# Side-chain swaps in a minibinder for ureidoglycolate hydrolase

The target is ureidoglycolate hydrolase from Bacillales.

Target sequence: MKIKAVPVSTIDFSKYGVYYDMNGGSANVWTSQGDGWKDARTNRSIINASGSLGITQGSALPCKVSKMERHLHTEEALFCLTDPIVVAIANGGDHKQPLPSEIEAVIIQPGEVIVLNKGIWHDACHGLHNPVRYYWLAEEYEGEPTEWVDICGGPVELHV

Starting binder sequence: MLTLEEQLEQLQRRFDEIMARLEYYRRLAGGGASVNSDDPAITEPYNRLMAELQALVAEYRAQRERVREEEERRQ

Predicted starting complex, target first:
Amino acid sequence: MKIKAVPVSTIDFSKYGVYYDMNGGSANVWTSQGDGWKDARTNRSIINASGSLGITQGSALPCKVSKMERHLHTEEALFCLTDPIVVAIANGGDHKQPLPSEIEAVIIQPGEVIVLNKGIWHDACHGLHNPVRYYWLAEEYEGEPTEWVDICGGPVELHV
Amino acid sequence: MLTLEEQLEQLQRRFDEIMARLEYYRRLAGGGASVNSDDPAITEPYNRLMAELQALVAEYRAQRERVREEEERRQ
Repeated sequence: MKIKAVPVSTIDFSKYGVYYDMNGGSANVWTSQGDGWKDARTNRSIINASGSLGITQGSALPCKVSKMERHLHTEEALFCLTDPIVVAIANGGDHKQPLPSEIEAVIIQPGEVIVLNKGIWHDACHGLHNPVRYYWLAEEYEGEPTEWVDICGGPVELHV
Repeated sequence: MLTLEEQLEQLQRRFDEIMARLEYYRRLAGGGASVNSDDPAITEPYNRLMAELQALVAEYRAQRERVREEEERRQ
């Protein structure tokens, strides 16, 4: 099954979490400025716990996604530095396995941030054409890493 | 008359074209996801392309669903 990656700003993201345009294009982002600087910040806290800031490197599209994970105890903020990222996501409700029909792929540009709600299925982020490094912010997880769960019916392919 | 699949391919090509044109304006404004510029010669065409892209994504998803339904009927 093939899944087209689409810009996150072109969909209703509310069933997965919160979307912020830190370039100043979102109503939920407050801006201010002074001599030699200007800033943007989210209008509220993005995670409700003590968090770790992490960095990951993902491979390029097209790619096959065979497994997904979810975090029941934390939100997760995802954002890139200079190059766009793609992430497969699904709102599986109470499902214990991600369903291919519920998977969407979204493109996150520099300056955009998504915050996934607790329990949203996701994969690592990927680059559009080249491997990419991206940042995440989520609660520090003690114990065994979250188990990656097979997608029902086998892998999906992400493409641009 | 185009087939359902040919219509989907046409939408894909339009998507790629709009994405490339959006990238042009992002570069003119110094990069980034959205164009934060005071120059209407940049912001006006960028915003128009974004609106076209939103409509195109909705159209692509609807066409994808029609293709899926037709494939299921053939099963």

All structures and binding outcomes here are computed predictions, not measurements.

## 1. Binder positions 12 and 54

Problem: The reference, meaning the best design so far, is initially the starting binder. Its Gln12, in helix 1, hydrogen-bonds to target Lys4 and the backbone of target Val160. Its Gln54, in helix 2, rests against target Thr10. State whether phenylalanine in place of Gln12, with aspartate in place of Gln54, is favourable or unfavourable for binding.

Solution: Unfavourable, the prediction says, so the reference stays. No reliable bound arrangement emerges. Phenylalanine cannot form glutamine's hydrogen bonds, but either swap could be responsible.

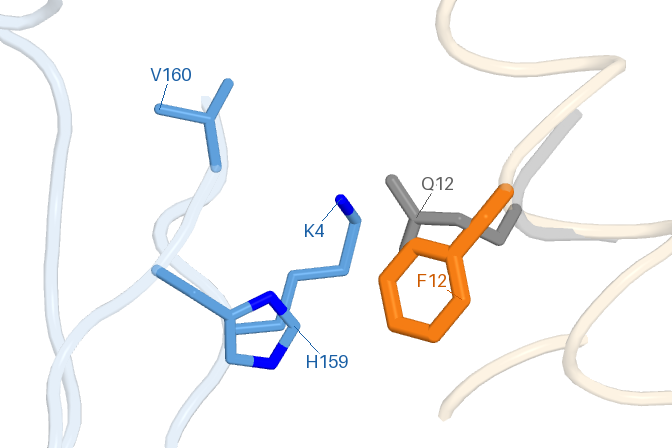
Phenylalanine (orange) in place of Gln12 (gray), overlaid on the reference pose beside target Lys4, His159 and Val160 (blue). In every panel, a dashed line is a polar contact in that particular model; the text follows the consensus of the predictions, so the two can differ.

## 2. Binder position 61

Problem: Arg61, in helix 2, forms a salt bridge with target Glu104. Would you expect asparagine in place of Arg61 to help this binder engage the target?

Solution: No, it is predicted to hinder engagement, and we keep the reference. The binder's placement becomes uncertain. A short polar amide may suit this spot poorly, though whether the lost charge matters is unclear.

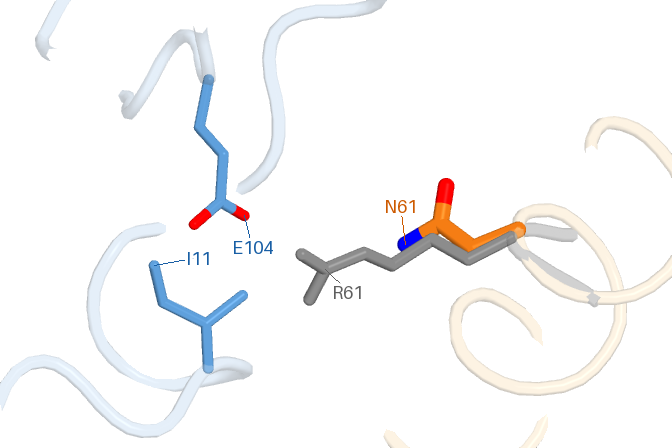
Asparagine in place of Arg61, overlaid on the reference pose with target Ile11 and Glu104.

## 3. Binder positions 36 and 57

Problem: Loop residue Asn36 grazes target Asn23 and Lys38, while Val57, in helix 2, sits against target Val6 and Thr10. If we put aspartate in place of Asn36 and glutamine in place of Val57, do we lose affinity?

Solution: Yes, predicted affinity falls, and neither swap is kept. There is no dependable complex to inspect. Glutamine may be too long and polar for valine's niche, although the aspartate could also contribute.

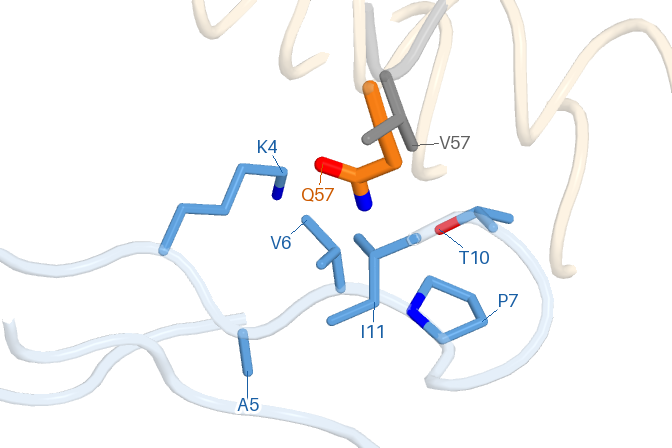
Glutamine in place of Val57, overlaid on the reference pose with target Val6, Pro7 and Thr10.

## 4. Binder positions 15 and 19

Problem: In helix 1, Phe15 lies against target Lys4 and Pro7, and Met19 meets the same proline. Is tryptophan in place of Phe15, with glycine in place of Met19, neutral as far as binding goes?

Solution: No, it is modelled as detrimental, and the reference stands. The new contacts are uncertain. Tryptophan might crowd the surface, while glycine removes a nonpolar side chain and may loosen the helix.

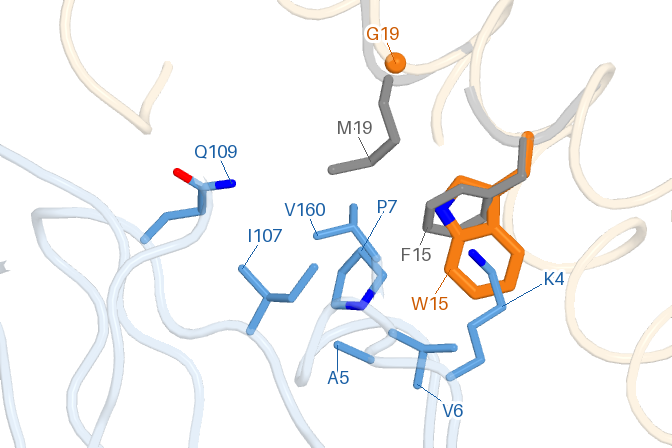
Tryptophan in place of Phe15 and glycine in place of Met19, overlaid on the reference pose with target Lys4 and Pro7.

## 5. Binder positions 19 and 26

Problem: Along helix 1, Met19 touches target Pro7 and Arg26 leans on target Gln109. State whether arginine in place of Met19, with lysine in place of Arg26, is favourable or unfavourable for binding.

Solution: Unfavourable in the prediction, so both are dropped. The design finds no convincing docking position. A charged group may be a poor partner for proline's nonpolar ring, but the two effects cannot be separated.

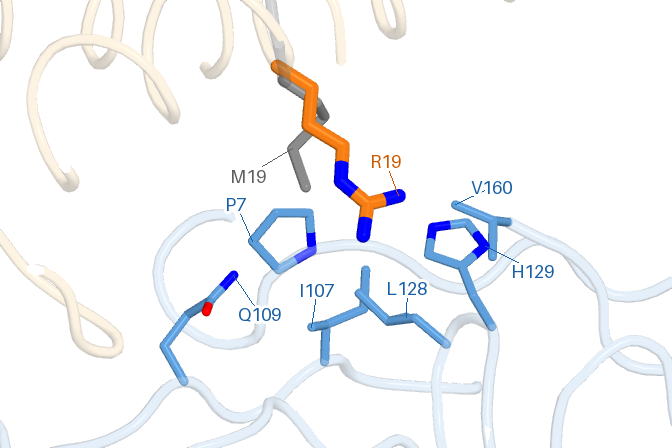
Arginine in place of Met19, overlaid on the reference pose with target Pro7, Ile107 and Gln109.

## 6. Binder positions 34 and 68

Problem: Loop residue Ser34 hydrogen-bonds to target Asp21 and Asn23, and Arg68, in helix 2, brushes target Met1. Would you expect glutamine in place of Ser34, with methionine in place of Arg68, to help engagement?

Solution: No, the pair is expected to hinder it, and the reference is unchanged. No trustworthy contacts can be read. Glutamine may overshoot the partners that serine reaches, though methionine could share the blame.

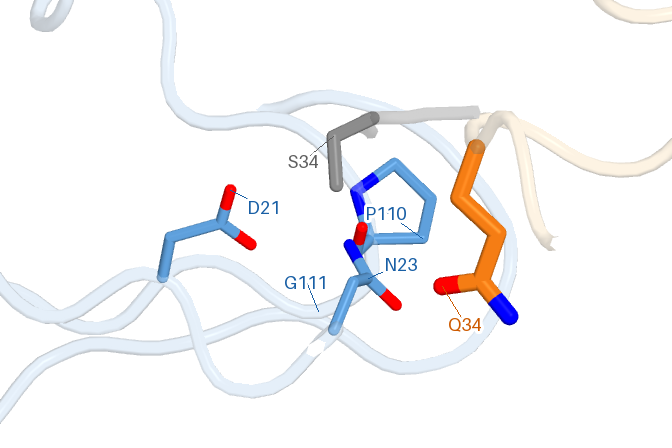
Glutamine in place of Ser34, overlaid on the reference pose with target Asp21 and Asn23.

## 7. Binder position 57

Problem: Val57 nestles against target Val6 and Thr10. If we put leucine in place of Val57, do we lose affinity?

Solution: Yes, computed affinity falls, so valine stays. The binder cannot be placed with confidence. Since leucine is also nonpolar, its extra length or different branching is the likely difficulty.

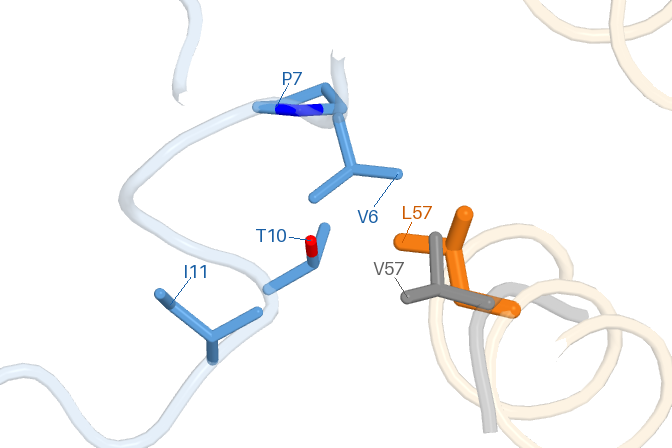
Leucine in place of Val57, overlaid on the reference pose with target Val6 and Thr10.

## 8. Binder position 57

Problem: Val57 meets target Val6 and Thr10 with a side chain that branches at its first carbon, as isoleucine does. Is isoleucine in place of Val57 a neutral change for binding?

Solution: No, it is predicted to be detrimental, and we retain valine. Again no clear complex forms. Isoleucine adds just one carbon, which suggests that space here is tight.

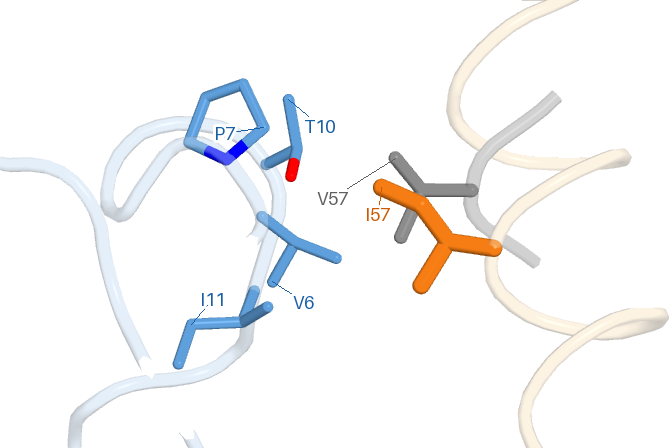
Isoleucine in place of Val57, with target Val6, Thr10 and Ile11.

## 9. Binder positions 36 and 68

Problem: Asn36 skims target Asn23 and Lys38, and Arg68 only just reaches target Met1. State whether leucine in place of Asn36, with methionine in place of Arg68, is favourable or unfavourable for binding.

Solution: Unfavourable, as modelled, so the reference holds. The bound arrangement is unresolved. Both swaps make peripheral positions nonpolar, but the faint original contacts do not explain the result.

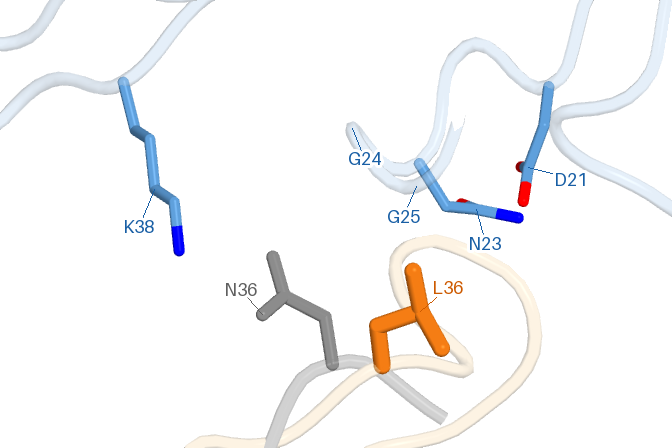
Leucine in place of Asn36, with target Asn23 and Lys38.

## 10. Binder positions 32 and 54

Problem: Loop residue Gly32 lightly touches target Asn23 and Pro110, and Gln54 rests on target Thr10. Would you expect isoleucine in place of Gly32, with lysine in place of Gln54, to help engagement?

Solution: Yes, it is predicted to help, and this design becomes the reference. Ile32 lies against target Thr82 and Pro110, while Lys54 keeps the contact with target Thr10. Added loop packing or lysine's long, charged side chain could account for the gain; neither is tested alone.

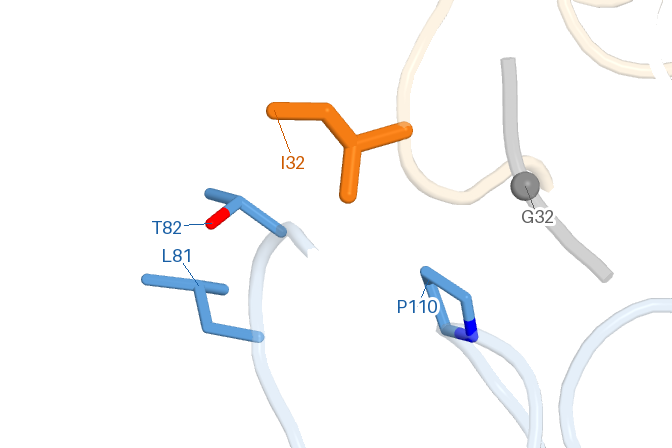
Isoleucine in place of Gly32, with target Thr82 and Pro110.

## 11. Binder positions 34 and 54

Problem: In this reference, Ser34 merely grazes target Asn23, and Lys54 lies against target Thr10. If we put threonine in place of Ser34 and tyrosine in place of Lys54, do we lose affinity?

Solution: Yes, predicted affinity falls sharply, and both swaps are discarded. The binder has no well-defined placement. An extra methyl group might crowd the loop, or the aromatic ring might fit poorly beside target Thr10.

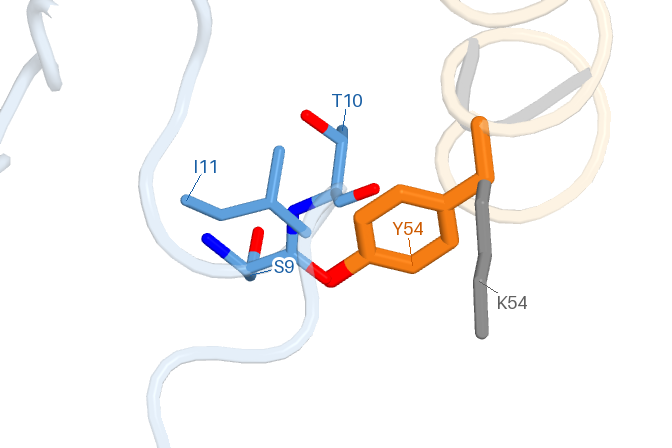
Tyrosine in place of Lys54, overlaid on the reference pose with target Ser9, Thr10 and Ile11.

## 12. Binder position 61

Problem: Arg61 still pairs its charge with target Glu104. Is valine in place of Arg61 neutral as far as binding goes?

Solution: No, it is predicted to be highly beneficial, giving a new reference. Val61 scarcely reaches target Glu104, but contacts shift along helix 1. Binder Asp16 gains a salt bridge with target Lys4, and binder Phe15 now meets target Val6. Binder Gln12 gives up its hydrogen bonds to target Lys4 and Val160, resting against that lysine instead.

A compact nonpolar residue may let the whole binder settle more comfortably. Since asparagine fares poorly here, shortening alone is probably not enough.

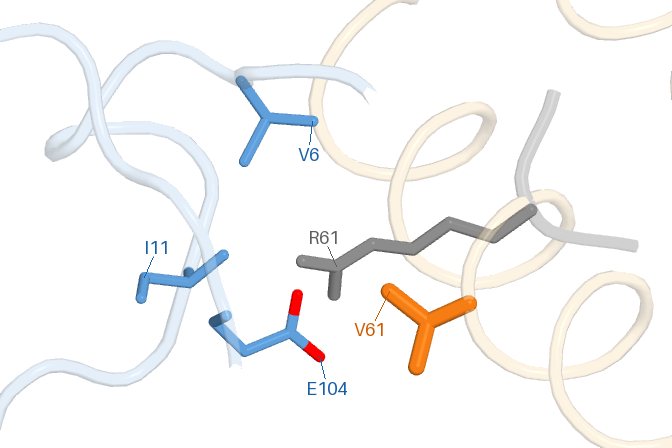
Valine in place of Arg61, with target Val6, Ile11 and Glu104.

## 13. Binder positions 12 and 27

Problem: In helix 1, Gln12 leans on target Lys4, while Arg27 has no lasting target contact. State whether aspartate in place of Gln12, with glutamate in place of Arg27, is favourable or unfavourable for binding.

Solution: Strongly unfavourable in the prediction, so the reference remains. Asp12 still touches target Lys4 and adds a salt bridge to it. However, binder Tyr60 loses its hydrogen bond to that lysine's backbone, and binder Arg64 loses its packing against target Ile3 and its salt bridge with target Glu104. Either new charge may shift the binder at the expense of helix 2.

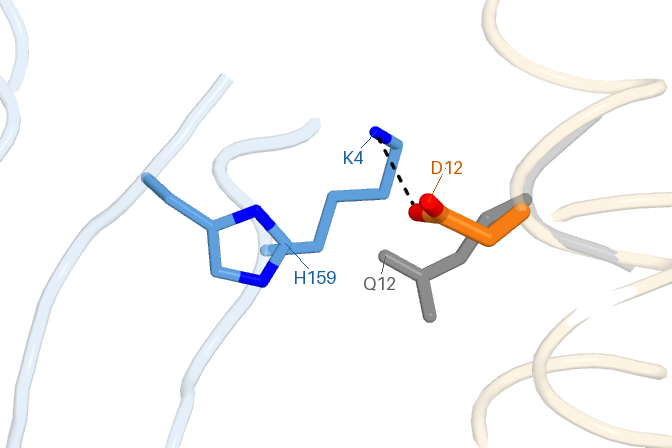
Aspartate in place of Gln12, with target Lys4 and His159.

## 14. Binder positions 52 and 57

Problem: In helix 2, Glu52 makes no consistent target contact, and Val57 fits against target Val6 and Thr10. Would you expect arginine in place of Glu52, with alanine in place of Val57, to help engagement?

Solution: No, the pair is expected to hinder it greatly, and neither swap is carried forward. No reliable complex appears. Alanine probably underfills valine's space, though the charge reversal may also matter.

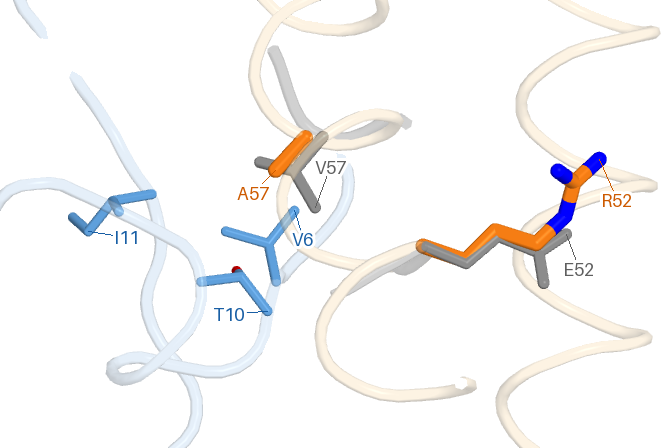
Alanine in place of Val57 and arginine in place of Glu52, overlaid on the reference pose with target Val6 and Thr10.

## 15. Binder positions 15 and 32

Problem: Phe15 covers target Lys4, Val6 and Pro7, while Ile32 now only brushes target Asn23. If we put methionine in place of Phe15 and glycine in place of Ile32, do we lose affinity?

Solution: No, we gain predicted affinity, and this design becomes the reference. Met15 contacts just target Lys4, Gly32 skims target Asn23 and Pro110, and binder Ala33 gains packing against target Glu112. Flexible methionine may fit more easily, or glycine may let the loop settle; the contacts do not tell us which.

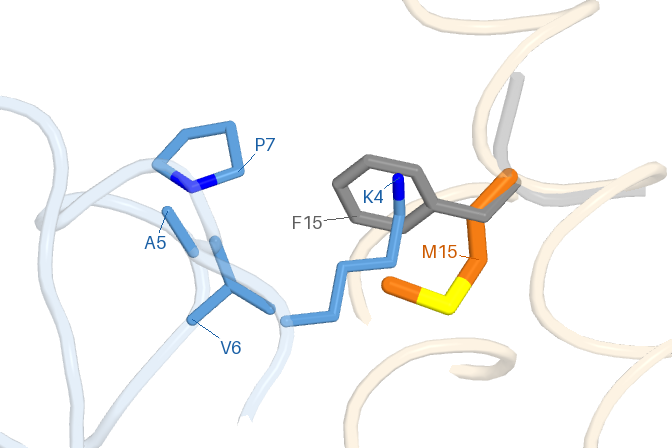
Methionine in place of Phe15, with target Lys4, Val6 and Pro7.

## 16. Binder positions 32 and 60

Problem: Gly32 grazes target Asn23 and Pro110. Tyr60, in helix 2, lies along target Lys4 and hydrogen-bonds to its backbone. Is lysine in place of Gly32, with aspartate in place of Tyr60, neutral for binding?

Solution: No, it is modelled as severely detrimental, and we keep the reference. Lys32 hardly reaches target Asn23, and Asp60 holds no stable contact. Binder Arg64 loses its salt bridge with target Glu104, and binder Arg68 its packing against target Met1. Aspartate is probably too short to do tyrosine's work, although the loop swap may contribute.

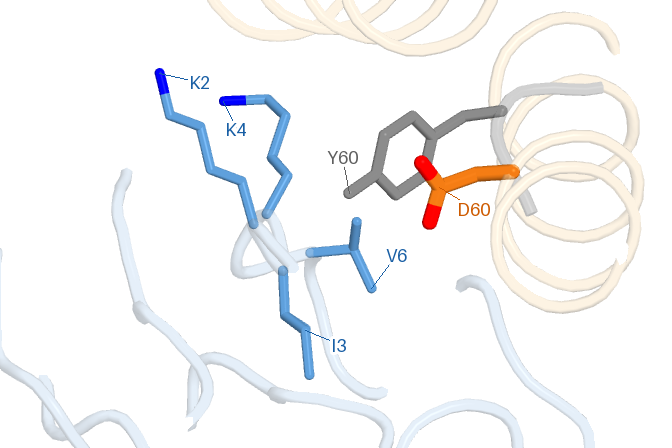
Aspartate in place of Tyr60, with target Ile3, Lys4 and Val6.

## 17. Binder positions 19 and 61

Problem: Met19 rests on target Pro7, and Val61 makes glancing contact with target Glu104. State whether phenylalanine in place of Met19, with arginine in place of Val61, is favourable or unfavourable for binding.

Solution: Very unfavourable, as computed, so the reference stands. Phe19 touches target Pro7 and Ile107. Arg61 meets target Ile11 and forms a salt bridge with target Glu104, but sits near the positive charge of target Lys15. Binder Arg64 loses its own bridge to that glutamate, and both it and binder Arg68 lose their packing against target Met1. Repulsion and competition between arginines would fit design 12, though phenylalanine may also play a part.

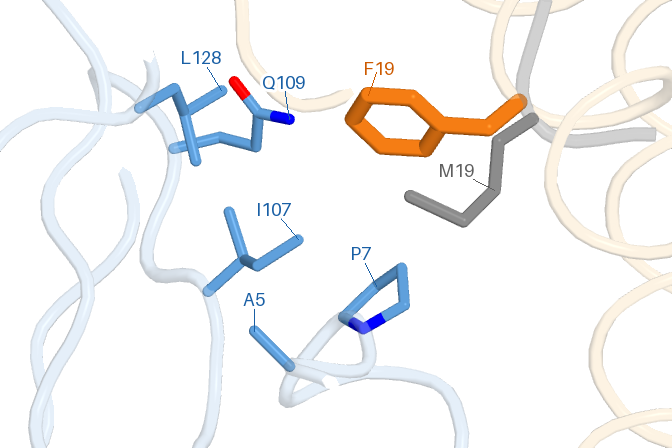
Phenylalanine in place of Met19, with target Pro7 and Ile107.

## The resulting binder

Design 15 is the best overall and is predicted to bind far better than the start, with a confidently modelled interface. It carries methionine in place of Phe15, lysine in place of Gln54 and valine in place of Arg61. Position 32 is glycine again.

Final sequence: MLTLEEQLEQLQRRMDEIMARLEYYRRLAGGGASVNSDDPAITEPYNRLMAELKALVAEYVAQRERVREEEERRQ

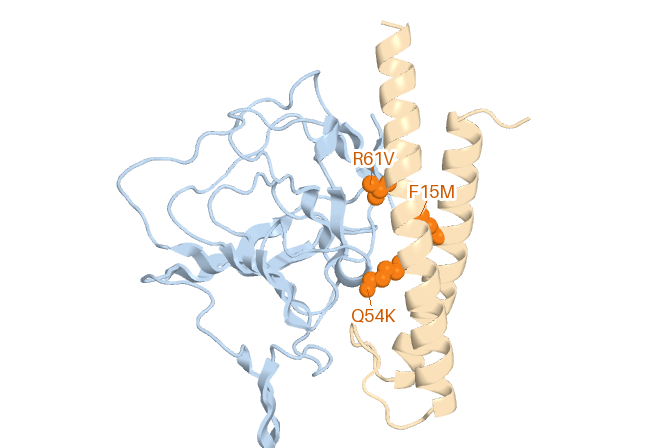
The final complex, with the target pale blue, the binder pale orange and side chains that differ from the start as orange spheres.

## What this target wants from a binder

The predictions favour a close fit along the target's N-terminal stretch. The clearest evidence, from single swaps, concerns helix 2. Binder position 57, against target Val6 and Thr10, prefers valine to leucine or isoleucine, and position 61 prefers valine to arginine or asparagine.

Other preferences rest on paired swaps or modelled contacts. Target Lys4 is surrounded by the binder's uncharged Gln12, flexible Met15, acidic Asp16 and aromatic Tyr60, which also hydrogen-bonds to its backbone. The binder's nonpolar Met19 and Leu53 cover target Pro7, its Lys54 meets target Thr10, and its Arg64 supplies the positive partner for target Glu104. Small residues suit the binder loop, where Ala33 shares a backbone hydrogen bond with target Pro110 and Ser34 hydrogen-bonds to target Asp21.

The predictions discourage resizing binder Val57, enlarging Ser34, or giving up Met19 or Tyr60. They also caution against adding a salt bridge at the cost of existing contacts, particularly those of binder Tyr60 and Arg64.